The binder covered a mostly helical surface, with both hydrophobic and polar side chains, on the HTH HARE-type domain of the probable DNA-directed RNA polymerase subunit delta from Bacillus cereus.

Target sequence: CSMIEVVHSVLGDKKQATTFNELVQEIAQVLGLSQEQVNAKIAQFYTDLNIDGRFINLGENRWGLRSW

Starting antibody Fv: VH: QVQLVESGGGVVRPGRSLRLSCAASGFTFSNYDMNWVRQAPGKGLEWVAYIHYDGIIKYYRDSVKGRFTISRDDSKNTLYLQMNSLRTEDTAVYYCARIPDRDGDDDTSGGSLEVWGLGTTVTVSS VL: DIVMTQSPLSLSVTPGEPASISCRSSQSLDVGGYSLFLDWYLQKPGHSPQLLIYLTSNRASGVPDRFSGSGSGTEYTLKISRVEAEDVGVYYCMQTVQFPLTFGQGTKLEIK

In silico complex, binder last:
């Protein structure tokens, strides 16, 4: 399960704007990632979040679904 | 052997068009986002355009928007840059560059330019 | 656009001596407390650029351990512990936080 798809699911369940740090923590829990694994993937995850049209940056690095 | 080879450069007058190609080999081209980066004679590197592996999501530097179109043909393992309405300031060596594999154990970020082509020269002069 | 400013723009180094190149961004490159969105590239004379350092501090495949990167916020540094003749070329930083991707203006390293 990819990090970006986990984010989509997490935001769908929360239904509220969520900070980048909170999203990273949720993903690490769901996927069982160590801090080292998170650091290795964080830049790719951030890039994916920015280019995926389903997500919107709501200011102060808080993210939500465009479908809201 | 991972390799990127650009072609299609040449000498043209302002207002004309060129189409650059980047032939990829040694990897599954359809899995990778791709970029064009250019370098004017005696100058530094300048990012030009990006295309996602889906072939739909694209980004351009402001100075080329509306004039350049990045595209890909995964069946031919080829990246393209269609350059219309060329200007003298577009004179440069053009490189294609591959980002890291999204699905591997690769630690490189999605924006990093891991593999570069050999470059093709575009000269726009009257 | 994030403007990347390198210093020095030119560097002449005696073989075996250390070198340091800095890269400053016009805005913080930190995301959520992570300072990972900065790459370094080397372009040797007559060659295409090559990735040297990614994620601020990770060496690309085949890059010797005498190269190291560090930084946070708006200030990032590439260090070469002992310069060798093969290190000659132009070094570029590049931010990967947002499009457009932007490079520093380059630092030319020469052997004294």

HC and LC mark the binder's heavy and light chains, numbered sequentially, and unprefixed residues in contacts are the target's. All structures and outcomes were predicted by a model and were not tested experimentally.

At the start, CDR-H2 lay against target Ile51, CDR-L1 covered Phe20, Ile42, Ala43 and Tyr46, and HC Arg102 in CDR-H3 formed a salt bridge with Asp48.

After HC Asp107 to Val and LC Gly32 to Asp, the binder was predicted to hold the target more tightly than the starting design. In CDR-L1, the glycine had offered a backbone hydrogen bond to Asn21, whereas the aspartate bonded to Asn61 and the backbone of Phe20 and Asn21. The valine only grazed Ala40, but neighboring HC Thr108 gained a backbone bond there. Both substitutions entered the working design.

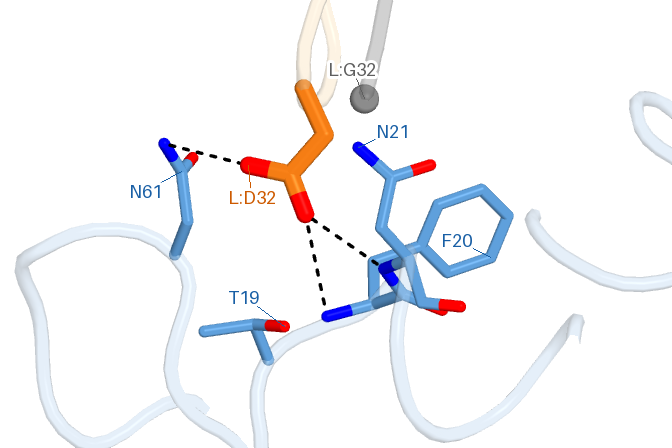
LC Gly32 to Asp, with the old residue gray, the new orange, and target Thr19, Phe20, Asn21 and Asn61 blue. These views use one predicted model apiece and draw its polar contacts as dashes; a bond that most other predictions lack is treated as absent in the text.

The mutant with HC Pro100 to Met, HC Gly110 to Ser, HC Gly111 to Leu and LC Phe99 to Leu had a tighter predicted grip than the working design. Where the CDR-H3 glycines had skimmed the helix, the serine hydrogen-bonded to Asp48 and the Gln44 backbone, and the leucine rested on Thr47 and Ile51. Filling this space plausibly outweighed the Ile51 contact lost with LC Phe99. HC Met100 made no lasting contact. All four were kept.

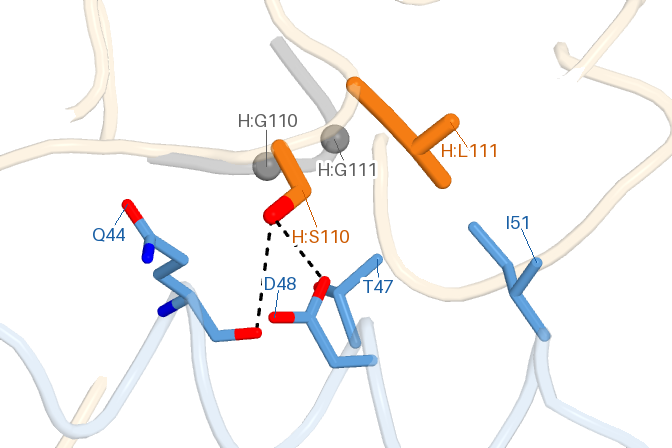
HC Gly110 to Ser and HC Gly111 to Leu, with target Gln44, Thr47, Asp48 and Ile51.

Relative to the working design, HC Ser110 to Gly, HC Leu111 to Phe, LC Asp32 to Gly and LC Thr56 to Val seemed to leave predicted complex formation unaffected. Phenylalanine kept the leucine's contacts, and the valine stayed off the target. New packing elsewhere may have offset the serine's lost bond to Asp48. None was kept.

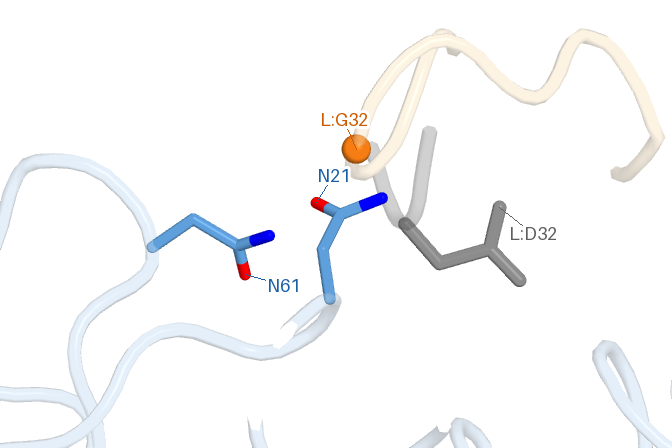
LC Asp32 to Gly near target Asn21 and Asn61, with the old binder overlaid on the new pose.

Carrying HC Tyr53 to Glu and HC Ser112 to Thr, the modelled complex appeared about as stable as the working design, which was retained. Neither position engaged the target steadily, before or after.

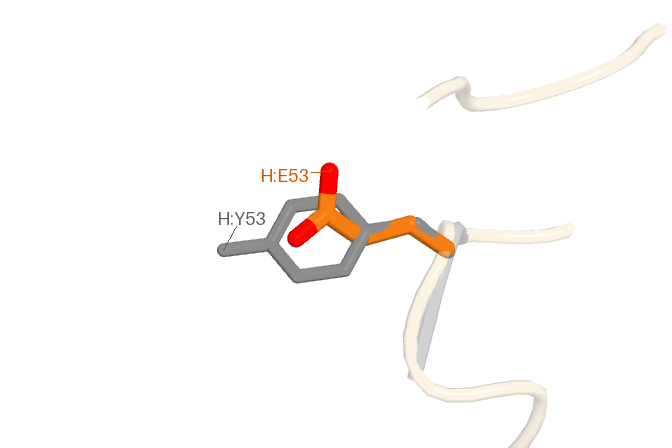
HC Tyr53 to Glu, with no target residue close enough to draw.

With HC Val107 to Asp and LC Asp32 to Gly, the mutant was predicted to rank alongside the working design and was set aside. LC Asp32, by now resting on Phe20 and Tyr46, gave way to the original backbone bond to Asn21, while HC Asp107 only brushed Asn39 and Ala40. The earliest substitutions thus looked dispensable in this background.

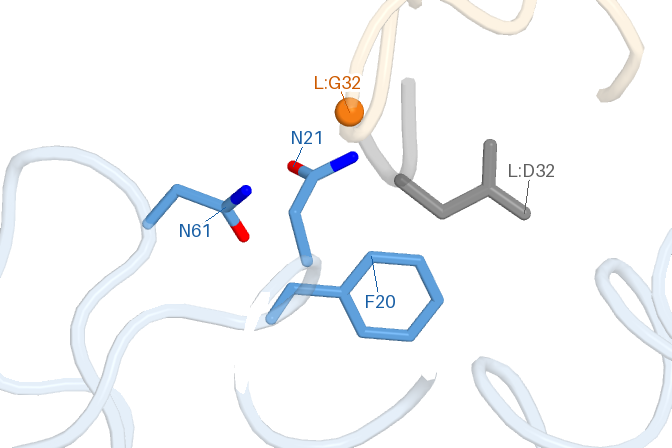
LC Asp32 to Gly near target Phe20, Asn21 and Asn61, with the old binder overlaid on the new pose.

In simulations, the mutant with HC Ile56 to Asp and HC Gly104 to Ser bound about as favorably as the working design and was not adopted. HC position 56 made no stable contact, and HC position 104 bonded to Lys41 through its backbone, which either residue could supply.

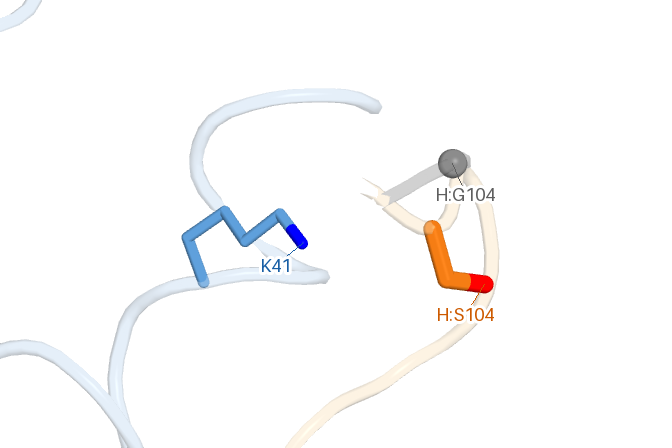
HC Gly104 to Ser, with target Lys41.

After HC His52 to Phe and LC Tyr34 to Met, the binder was predicted to hold on far more loosely than the working design and was discarded. The model could not place it reliably, so its contacts were unknown. The histidine had hardly reached Ile51, whereas the tyrosine had lain against Phe20 and Ile42 and hydrogen-bonded to Asn21. Losing that ring and hydroxyl was the likelier cause, though neither substitution was tested alone.

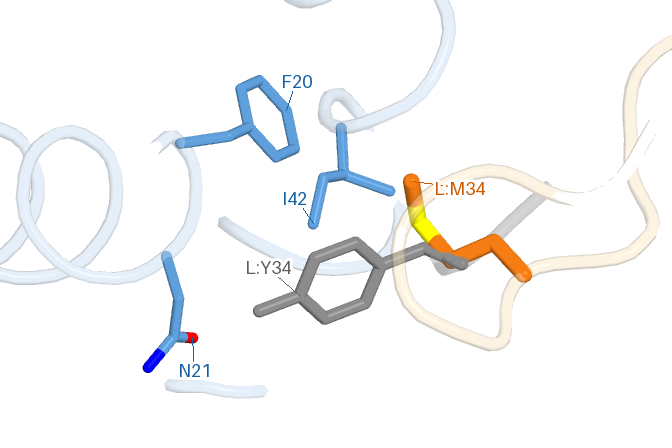
LC Tyr34 to Met, with target Phe20, Asn21 and Ile42.

The form with HC Asn31 to Thr, HC Val107 to Ser, HC Ser110 to Gly and LC Asp32 to Gly was computed to grip about as tightly as the working design. The pose shifted and HC Arg102 lost its salt bridge, perhaps balanced by HC Ser107 bonding to Gln44 and CDR-H2 settling onto Ile51. HC Thr31 stayed out of contact. The working design stood.

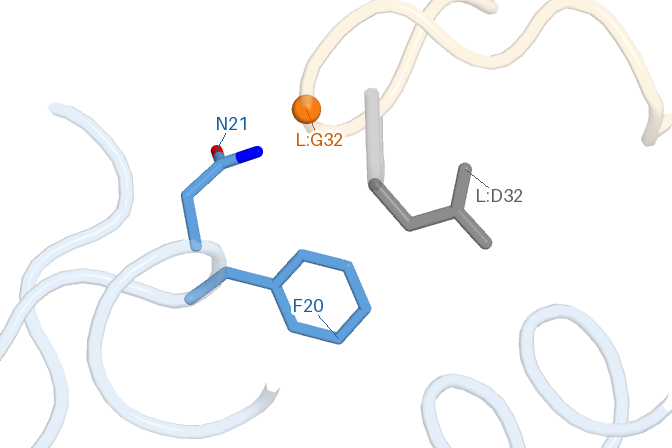
LC Asp32 to Gly near target Phe20 and Asn21, with the old binder overlaid on the new pose.

Relative to the working design, HC Thr108 to Tyr and LC Val31 to Trp seemed to strongly disfavor complex formation in the model, and both were dropped. No dependable binding geometry emerged. The threonine had hydrogen-bonded to Ala40, Lys41 and Gln44, and the valine had leaned on Tyr46. Either site may have lacked room for a large aromatic ring.

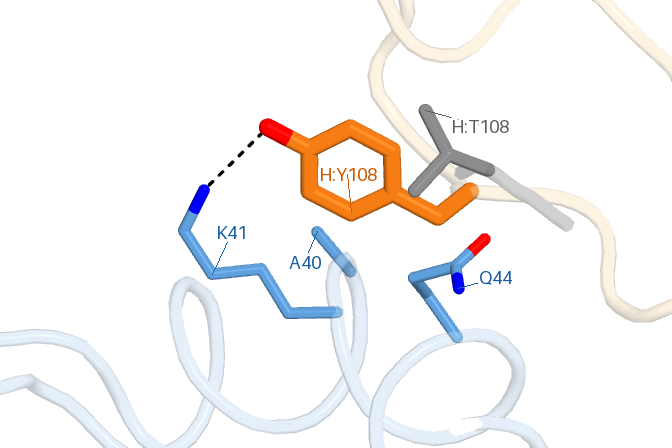
HC Thr108 to Tyr, with target Ala40, Lys41 and Gln44.

Carrying HC His52 to Tyr, HC Tyr59 to Met, LC Asp32 to Asn and LC Ser35 to Val, the modelled complex appeared far less stable than the working design and was rejected. HC Tyr52 reached Ile51, and both new LC residues touched Ile42. However, methionine could not replace the hydrogen bond from HC Tyr59 to the Ile51 backbone, and CDR-H3 lost backbone bonds to Lys41. The added packing apparently did not compensate.

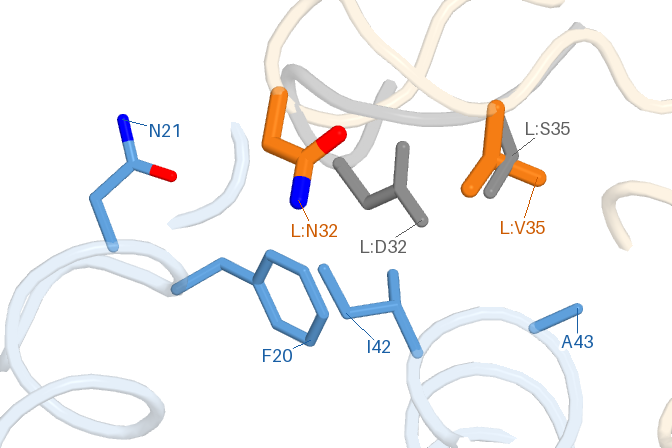
LC Asp32 to Asn and LC Ser35 to Val near target Phe20, Asn21, Ile42 and Ala43, with the old binder overlaid on the new pose.

With HC Ile99 to Gly and HC Gly104 to Ser, the mutant was predicted to rank above the working design, and replaced it. The contacts did not explain the gain: HC position 99 stayed off the target, and HC Ser104 kept the backbone bond to Lys41. Since the serine had already appeared in a neutral mutant, the new glycine may have helped, perhaps by relaxing the base of CDR-H3.

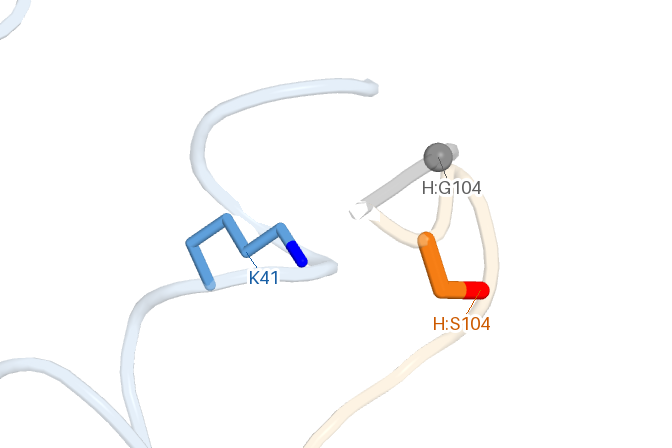
HC Gly104 to Ser beside target Lys41.

In simulations, the mutant with HC Tyr50 to Met and HC Asp101 to Trp bound about as favorably as the new working design and was not kept. Methionine, long and nonpolar, preserved the tyrosine's packing against Ile51, while the tryptophan found no lasting partner on the target.

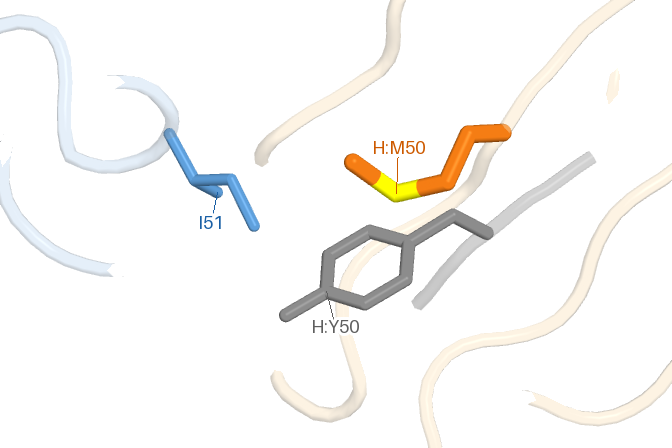
HC Tyr50 to Met, with target Ile51.

After HC Tyr50 to Leu and HC Ser110 to Phe, the binder was expected to hold on far more loosely than the working design, which stayed in place. The leucine fell short of Ile51. Phenylalanine spread over Gln44, Thr47, Asp48 and Ile51 but gave up the serine's hydrogen bonds, and HC Leu111 lost Ile51. Crowding, or covering a carboxylate with a nonpolar ring, may have contributed.

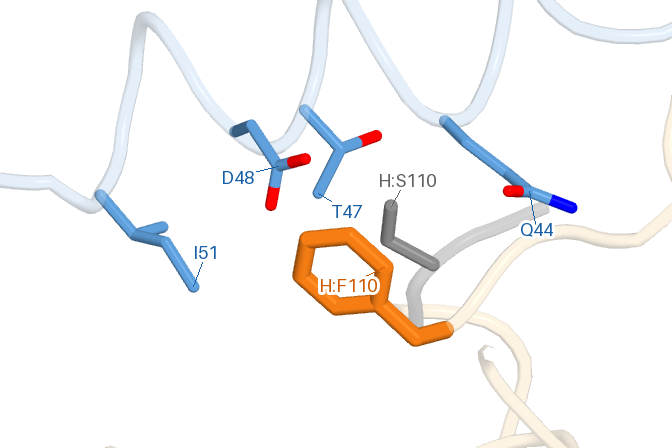
HC Ser110 to Phe, with target Gln44, Thr47, Asp48 and Ile51.

Relative to the working design, HC Arg102 to Lys and HC Thr108 to Gln seemed to disfavor predicted complex formation, and neither was kept. Lysine preserved the Asp48 salt bridge and glutamine the backbone bond to Ala40. Yet both positions, along with HC Ser104, lost hydrogen bonds to Lys41, and the threonine's bond to Gln44 went too. This suggested that the polar network mattered beyond charge alone.

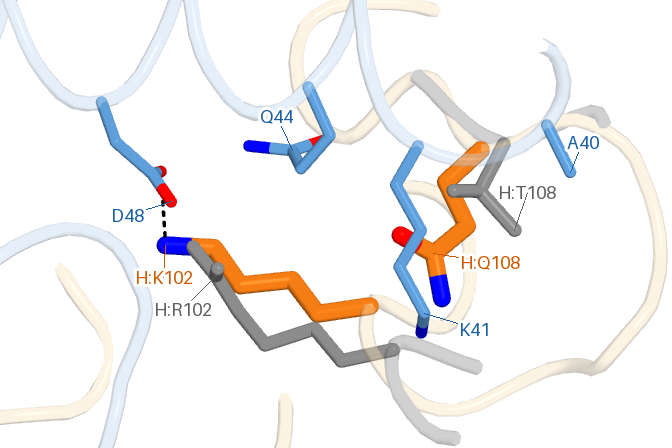
HC Thr108 to Gln and HC Arg102 to Lys, with target Ala40, Lys41, Gln44 and Asp48.

The best design carried HC Gly99, HC Met100, HC Ser104, HC Val107, HC Ser110, HC Leu111, LC Asp32 and LC Leu99. It was predicted to bind far better than the start, with moderate confidence in its interface.

Final sequence: VH: QVQLVESGGGVVRPGRSLRLSCAASGFTFSNYDMNWVRQAPGKGLEWVAYIHYDGIIKYYRDSVKGRFTISRDDSKNTLYLQMNSLRTEDTAVYYCARGMDRDSDDVTSSLSLEVWGLGTTVTVSS VL: DIVMTQSPLSLSVTPGEPASISCRSSQSLDVDGYSLFLDWYLQKPGHSPQLLIYLTSNRASGVPDRFSGSGSGTEYTLKISRVEAEDVGVYYCMQTVQLPLTFGQGTKLEIK

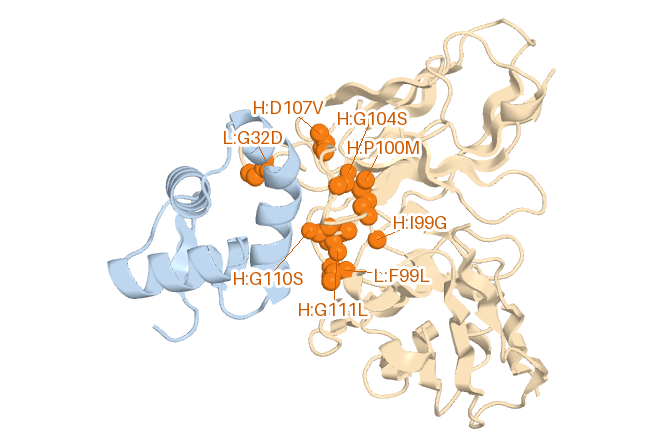
The final complex, with the target pale blue, the binder pale orange and side chains that differ from the start as orange spheres.

Overall, the predictions favored a CDR-H3 that hydrogen-bonded along target Ala40, Lys41, Gln44 and Asp48, using compact hydroxyl side chains at HC 108 and 110 and arginine at HC 102. Glycine was also tolerated at HC 110. Around Ile51, they favored hydrophobic side chains with enough reach (tyrosine or methionine at HC 50, leucine or phenylalanine at HC 111) and a hydrogen-bonding tyrosine at HC 59. The aromatic rings of LC Tyr34 and LC Phe37 covered Phe20, Ile42, Ala43 and Tyr46, while HC 107 and LC 32 were more permissive. The changes to avoid, each inferred from combined substitutions, were bulky aromatics at HC 108, HC 110 or LC 31, loss of HC Tyr59 or LC Tyr34, and trading the helix's hydrogen-bond partners for nonpolar bulk.